The surface we are covering belongs to an F-box associated domain-containing protein from Caenorhabditis. It offers the edge of a beta strand, a neighbouring helix with hydrophobic side chains, and loops on either side.

Here is the target: MVQNGPRLDLKCVYKFTFHKSNARASDWFYITDNVFDNFRYNGKLGPADHLVINPSNHWVTIGNLMNFDFINISVSGSRISFSDLTSFLRQWRVGGSHRLAYLSLEFELDTIFENFDEDLEIVETTEVRKYRVEAEGDDSDYEIQGGYSIQRMDGVKATINCDLRLFLMVVWHA

And here is our starting design, a minibinder of 66 residues: SLEISKVKNITYDPEKGRWDVELEAIAEDDDGIRFALDIKPIIYLDENGELVKPIVYIEIIKPLSQ

Computed backbone of the complex, before any changes:
């Protein structure tokens, strides 16, 4: 089909896509399947709004998660261990991942969740809270019911739900 | 770091009001490891014809030497 739209400046596309200096940028980043064997990445991704890695093919480490500067993160096929998660939570409590509002890790294999380390000061909660996840085209309201509550040193709270296949963390900003 | 190496396709979809872009790129991580990417930004236009809300699909293709 013949292209009939407005002219597109490649420098503008690059800036709009990869640099959030333009207030109009709303950014979804999808890193898709077929990652070659032994792929490893060291570095920051973001800042941006949404990151989806599906399937991850095992390359996403906890060190990666700590360097991903996104508001919403979803990773499937994760091999991140419970020990890694406690390290992530410890870093979060002292101010790491400061923009994070939603983290979903779907594990490749069943993950055994043990007792959280005492220094995390995690408590059980029965609170039901609503949160919003922006979806392409339509926003959706969701509820998180109970689980665990964790609090950052500055007072920001988060709710954690976890089972054998899913770790979900919702951060309550403001 | 990231460098666009080739523009494979730029297509405007008037029915959806968006540009579909296909790029080849080379990325380098903090350890100096380089790899090839396919990047497919989808860029919508608002009612005023201004660019909004990119959705970026990234496929990691292969490692590169050096």
């Amino acid at each position: 089909m013949v292209q009939n739209g407005p002219r597109l400046d490649l420098k503008c596309v690059y800036k709009f896509t990869f640099h959030k200096s333009n207030a109009r940028a709303s950014d979804w980043f999808y890193i898709t399947d077929n990652v070659f064997d032994n792929f490893r990445y060291n570095g920051k991704l973001g800042p941006a709004d949404h990151l989806v890695i599906n399937p991850s093919n095992h390359w996403v480490t906890i060190g990666n998660l700590m360097n991903f500067d996104f508001i919403n993160i979803s990773v499937s096929g994760s091999r991140i261990s419970f020990s890694d998660l406690t390290s992530f939570l410890r870093q979060w409590r002292v101010g790491g991942s400061h923009r994070l509002a939603y983290l979903s890790l779907e594990f490749e294999l069943d993950t055994i969740f043990e007792n959280f380390d005492e220094d995390l000061e995690i408590v059980e909660t029965t609170e039901v809270r609503k949160y919003r996840v922006e979806a392409e085209g339509d926003d959706s309201d969701y509820e998180i019911q109970g689980g665990y509550s964790i609090q950052r040193m500055d007072g920001v709270k988060a709710t954690i739900n976890c089972d054998l296949r899913l770790f979900l963390m919702v951060v309550w900003h403001a | 770091s990231l460098e666009i190496s080739k523009v494979k396709n730029i297509t405007y979809d008037p029915e959806k009001g968006r540009w579909d872009v296909e790029l080849e790129a080379i990325a380098e991580d903090d350890d100096g490891i380089r790899f090839a990417l396919d990047i497919k930004p989808i860029i919508y236009l608002d009612e005023n014809g201004e660019l909004v809300k990119p959705i970026v699909y990234i496929e990691i293709i292969k490692p590169l030497s050096q």

Every structure and outcome here is computed, by predicting the complex and assessing its interface, and none is measured.

At the start, the binder's fourth strand pairs with the target's backbone at W28, Y30 and T32. To one side, binder residues 29 to 31 gather around target N42; to the other, binder Y12 and W19 meet the target's N-terminal loop. Each round modifies the best design so far, which we call the parent.

Round one makes three substitutions, Y12I, D30R and F35Y. In the parent, Y12 rests on target G5 and P6, F35 on target F39 and Y41, and D30 on target N42 and G43, with a backbone hydrogen bond to N42. Swap in these three and we end up with a far weaker predicted binder. It has no reliable placement on the target, so we cannot read new contacts or blame any one change.

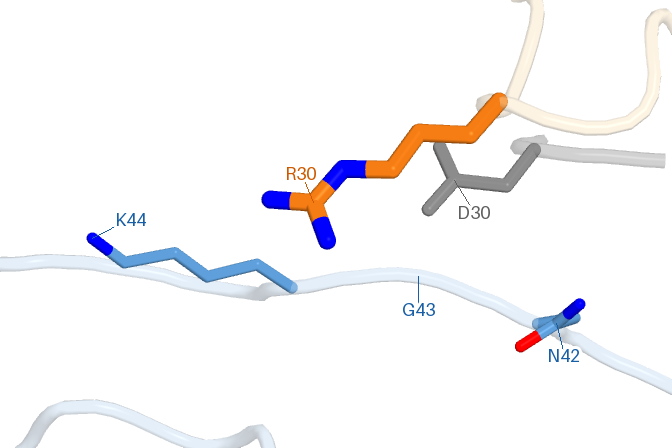
D30R laid onto the parent's pose near target N42, G43 and K44, with the old side chain gray, the new one orange and target residues blue. The close-ups each come from a single predicted structure, whose polar contacts are dashed; the text follows the consensus of the predictions, so the two can differ.

Round two changes only the third-strand phenylalanine that lies against target F39 and Y41. Carrying F35V, the binder is predicted to be severely impaired relative to the parent. Its position becomes uncertain. Plausibly, a short, branched valine cannot reach across that aromatic patch.

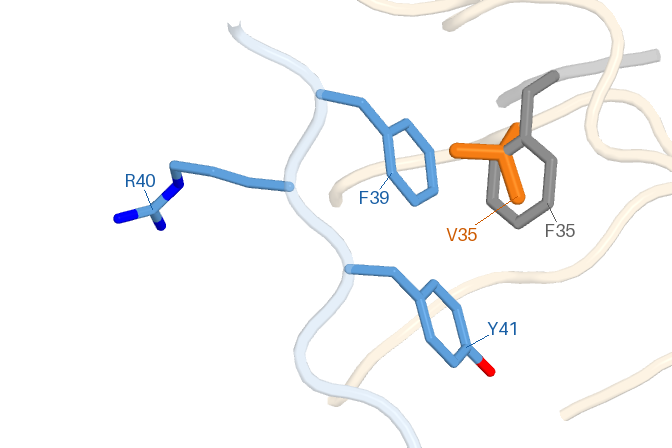
F35V beside target F39, R40 and Y41.

Round three tries F35L, facing the same target rings. Once leucine is in the sequence, affinity is expected to be much lower. Again no dependable binding arrangement emerges. Leucine is longer than valine and also hydrophobic, which suggests that the size and flat face of phenylalanine matter here.

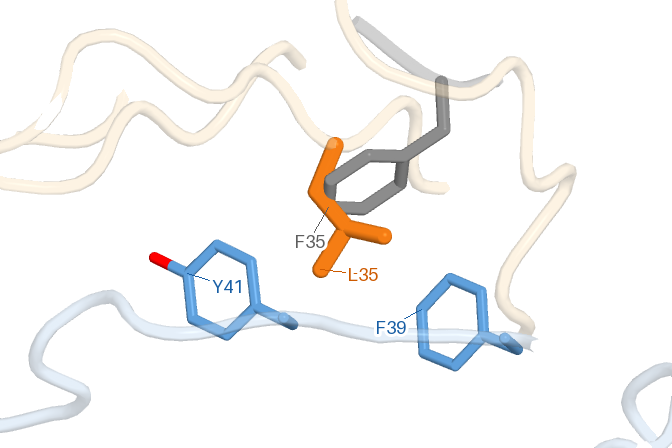
F35L beside target F39 and Y41.

Round four combines L2A, D29N and E50A. Binder L2 leans on target F18, D29 lies against target Y41 and N42 and hydrogen bonds to the N42 backbone, and E50 grazes target R24. The combination is likely a major setback. The modelled complex is too uncertain to interpret; lost hydrophobic contact or altered hydrogen bonding could each contribute.

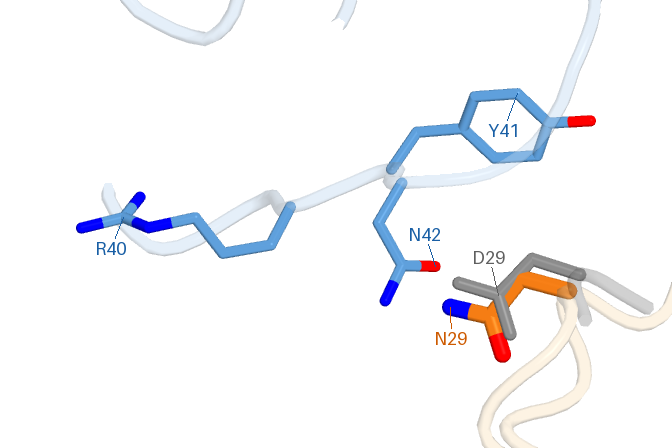
D29N with target R40, Y41 and N42.

Round five is W19Q, on the second strand, where tryptophan spreads over target Q3, G5, P6 and L8. If the binder is given glutamine here, it will likely bind the target far worse. There is no trustworthy placement to inspect, but a narrow, polar side chain is probably a poor substitute for that broad ring.

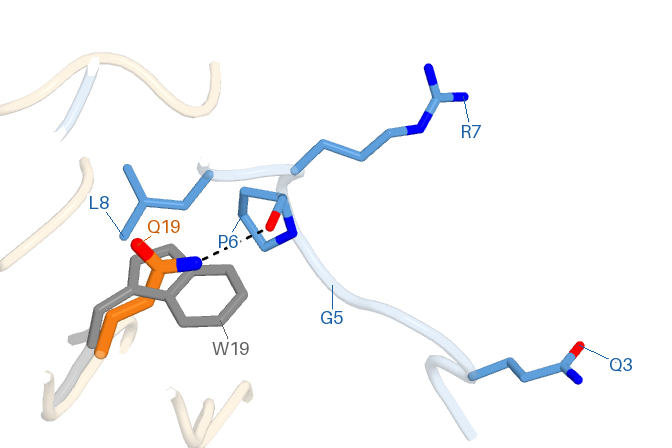
W19Q with target Q3, G5, P6, R7 and L8.

Round six is I61L, at a fourth-strand position that only brushes target F36. Swap in leucine and the modelled binder ends up binding much like the parent. The contact stays marginal, which may be why the exchange matters so little. A salt bridge appears between binder D31 and target R40 without evident benefit, and we keep the starting design.

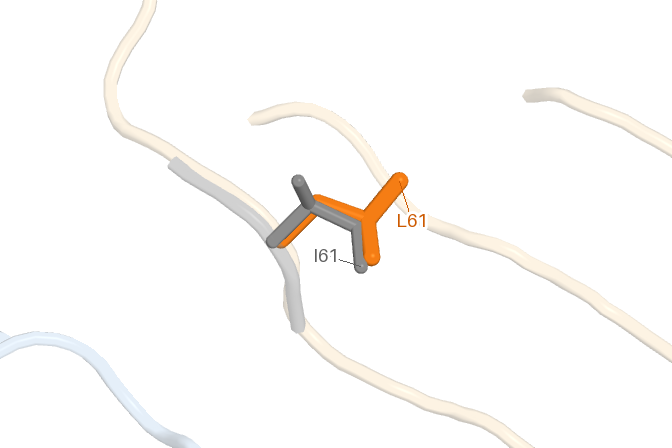
I61L, with no target residue close enough to be drawn.

Round seven brings D30G, E50M and K53R. D30 sits against target N42 and G43, while E50 skims target R24 and K53 skims target F16 and S26. Carrying these, the binder is impaired in predicted binding. R53 reaches target A25 and forms a salt bridge with target D27, and M50 finds no lasting partner. G30 keeps the backbone hydrogen bond but loses the packing. That loss, or glycine's flexibility, may outweigh the new bridge, though the effects cannot be separated.

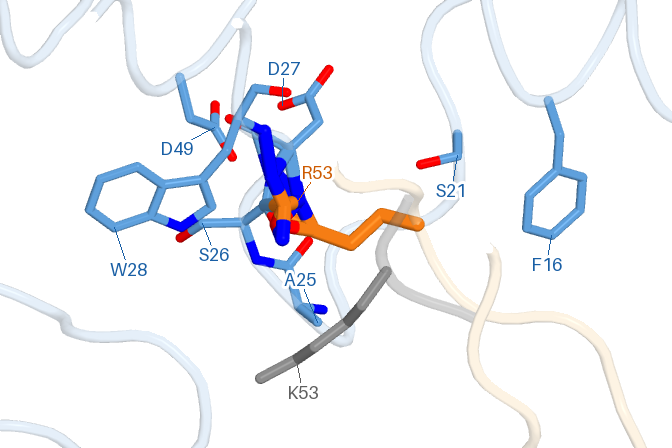
K53R among target residues including F16, A25, S26 and D27.

Round eight is E59H, on the fourth strand, where glutamate hardly meets target T32 and N34. Once histidine is in the sequence, predicted affinity is higher. H59 lies against target D33 and hydrogen bonds to it, although binder I58 loses its hydrogen bonds to target T32. A likely explanation is that a hydrogen bond donor suits an aspartate neighbour better than another negative charge does. This becomes the parent.

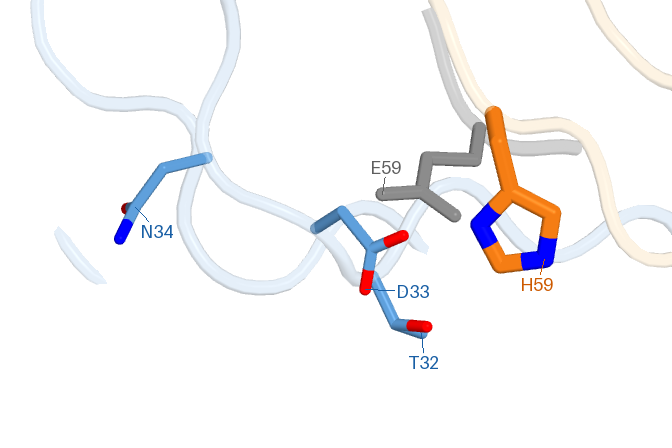
E59H alongside target T32, D33 and N34.

Round nine tries D30S alone, in the loop that rests on target N42 and G43. It is likely a large setback. Serine retains the backbone pairing and adds a hydrogen bond to the N42 backbone, and binder K53 gains a salt bridge with target D27. Yet the packing on N42 and G43 disappears, as it did with glycine, so aspartate's fit against this loop may be what counts.

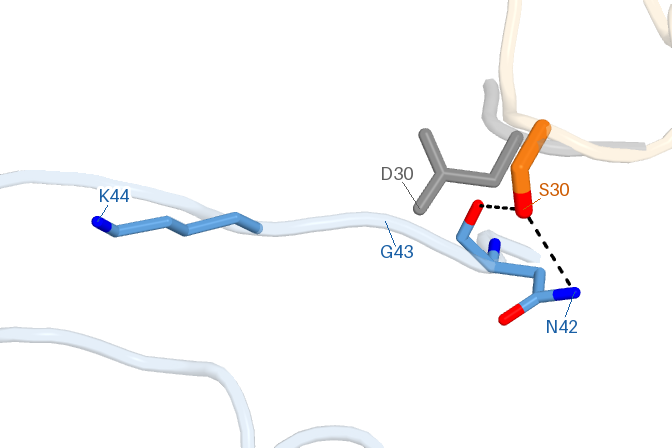
D30S near target N42, G43 and K44.

Round ten introduces L23Y, D31Y and P54W. L23 just reaches target V13, and D31 hydrogen bonds to target N42. P54 contacts target F16 and D27 and pairs with the backbone of target W28. Given these three aromatics, the binder will likely bind far worse. Y23 hydrogen bonds to target T17, and W54 spreads over the target helix and adds backbone pairing with target S26. But Y31 loses the hydrogen bond to N42, and the whole binder shifts. Perhaps the added bulk buys local contacts at the expense of overall fit.

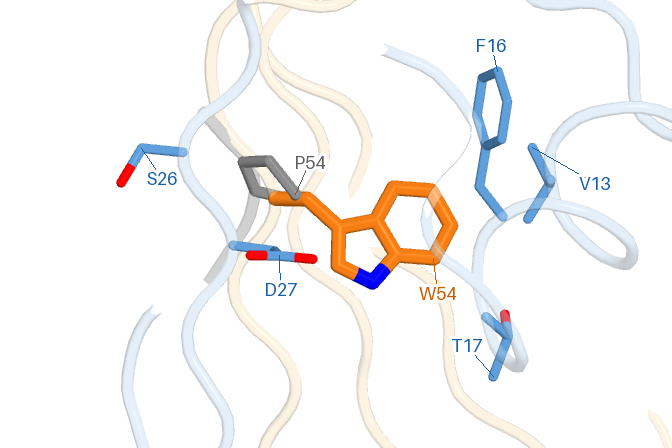
P54W with target V13, F16, T17, S26 and D27.

Round eleven combines Y12F, I55K and P63Q. In the parent, Y12 covers target N4, G5 and P6, I55 lies on target W28, Y30 and E136, and P63 meets target F36. Swap these in and we end up with a stronger predicted binder. K55 keeps the same neighbours and adds a salt bridge to E136. Q63 still meets F36, F12 has no consistent contact, and some hydrophobic contacts elsewhere fall away. Lysine seems well suited, laying its hydrocarbon stem along the rings and offering its charge to glutamate, but we cannot credit it alone. All three substitutions carry forward.

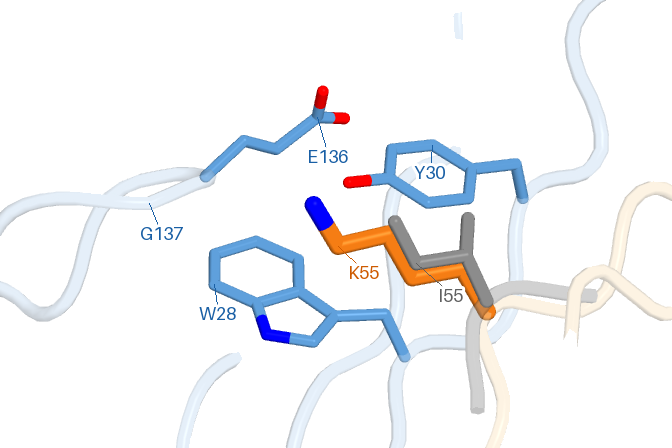
I55K with target W28, Y30, E136 and G137.

Round twelve is L51E, where a loop leucine leans on target F16. Carrying glutamate, the binder is computed to bind less well than the parent. E51 still contacts F16, but binder V52 and K53 lose their packing on the target loop around A25. A charge may be unwelcome beside that hydrophobic ring.

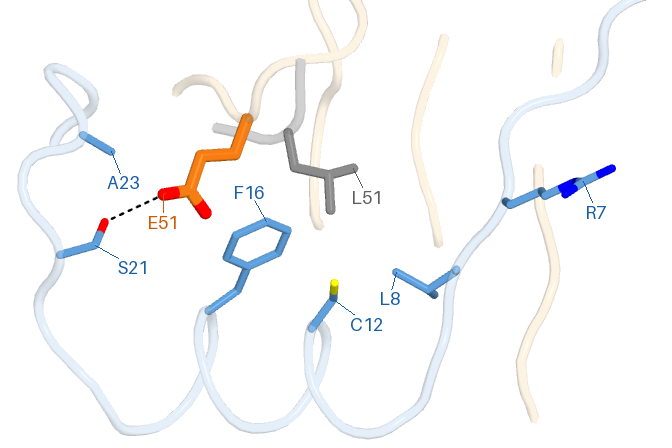
L51E among target residues including L8, F16, S21 and A23.

Round thirteen is P54R. This fourth-strand proline now touches target F16 and T17 and pairs with target W28. Once arginine is in the sequence, affinity is expected to rise. R54 hydrogen bonds to the backbone of target F16 and forms a salt bridge with target D27, and both R54 and binder V52 pair with the backbone of target S26. Proline lacks a backbone amide hydrogen, so replacing it plausibly lets the sheet extend. The tryptophan variant had that pairing too, however, so pairing alone guarantees nothing. R54 joins the parent.

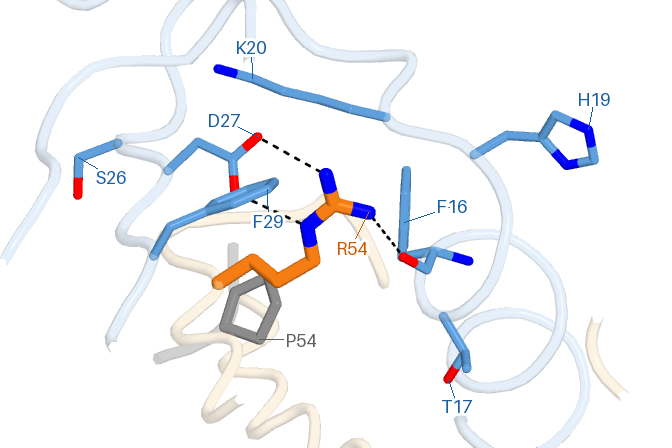
P54R among target residues including F16, T17, S26 and D27.

Round fourteen makes G49S, L51K and K53N. Binder G49 grazes target F16, and K53 lies on target W28. L51 contacts target F16 and A25, and its backbone hydrogen bonds to target N22. This set is likely a setback. S49 has no stable contact, and K51 and N53 only skim the target from A23 to S26. The lost packing could explain the result, without telling us which substitution is responsible.

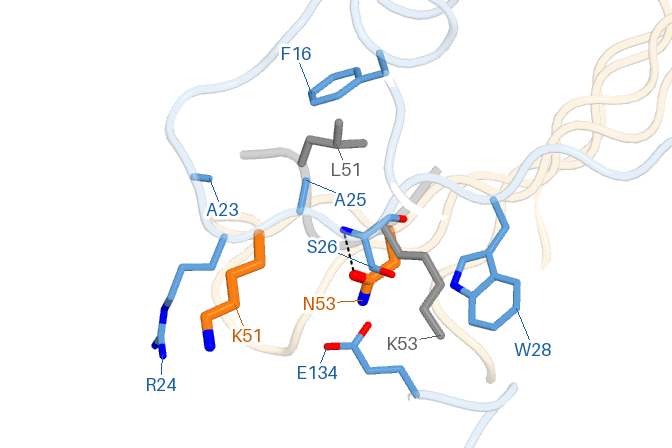
L51K and K53N among target residues including F16, A23, A25 and W28.

Round fifteen is R54Q, replacing the arginine that engages target D27 and the backbone of target F16. Given glutamine, the binder will likely bind about as well as before. Q54 lacks the salt bridge but packs against F16, and it keeps both the hydrogen bond to that backbone and the strand pairing. Those shared features therefore seem to matter more than the charge. The parent keeps arginine.

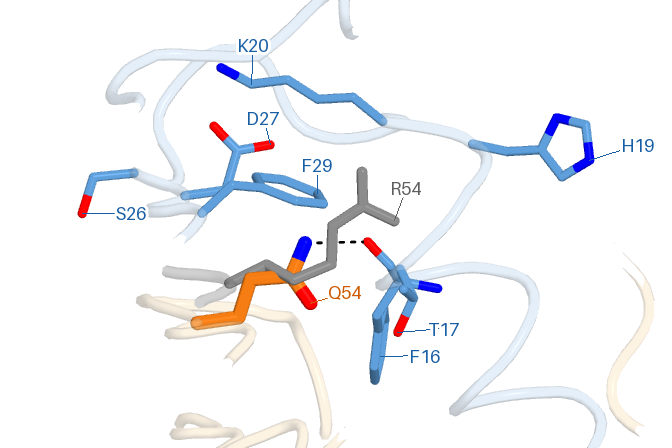
R54Q among target residues including F16, T17, S26 and D27.

Round sixteen is L51A, trimming the leucine that touches target F16 and A25. Swap in alanine and predicted binding ends up about level with the parent's. A51 makes only glancing contact with target N22 and A25, while binder V7 regains contact with target L10. Leucine's bulk appears dispensable in this parent, which hints that glutamate's trouble was its charge. The parent stays as it is.

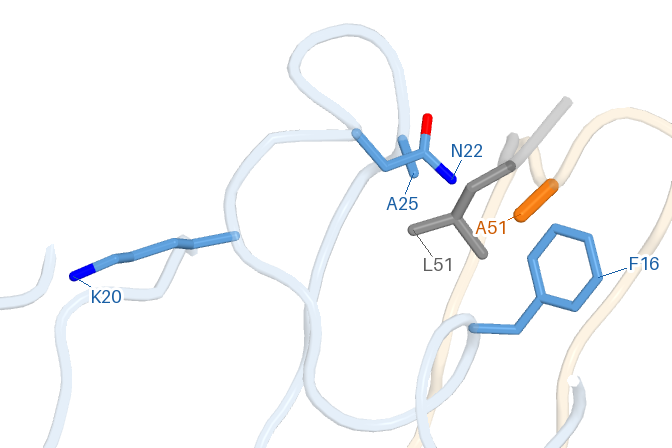
L51A near target F16, K20, N22 and A25.

The best design, then, comes from round thirteen. It carries Y12F, P54R, I55K, E59H and P63Q, and is predicted to bind far better than the start.

Here is its sequence: SLEISKVKNITFDPEKGRWDVELEAIAEDDDGIRFALDIKPIIYLDENGELVKRKVYIHIIKQLSQ

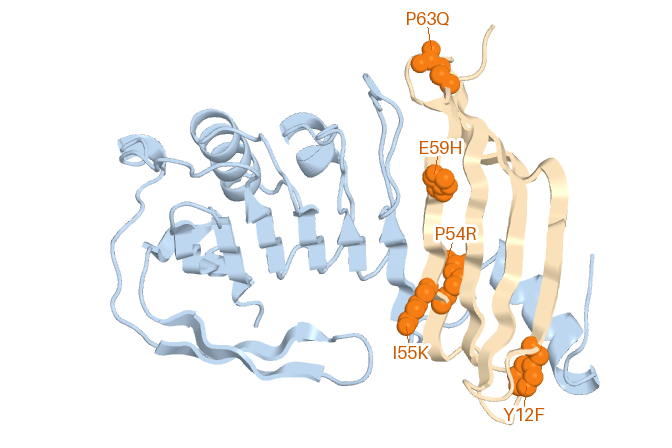
The whole final complex, with the target pale blue, the binder pale orange and the side chains that differ from the start as orange spheres.

So what does this target want? The predictions favor a binder strand paired along target S26, W28 and Y30, with hydrophobic V56, I58 and I60 covering target F29, V35 and F39. At binder position 54 they favor arginine or glutamine, which can continue the pairing and donate a hydrogen bond to the backbone of target F16. At 59 they prefer histidine to glutamate beside target D33. Lysine at 55 fits target W28, Y30 and E136, though its support comes from a combined change.

Away from that strand, the predictions favor keeping binder F35 against the aromatic patch around target F39, W19 against the target's N-terminal loop, and D30 against target N42 and G43. Keeping binder D29 and D31 looks prudent, although neither is tested alone. They argue against smaller aliphatic residues at 35, glutamine at 19, serine at 30, glutamate and possibly any charge at 51, and adding several bulky rings at once.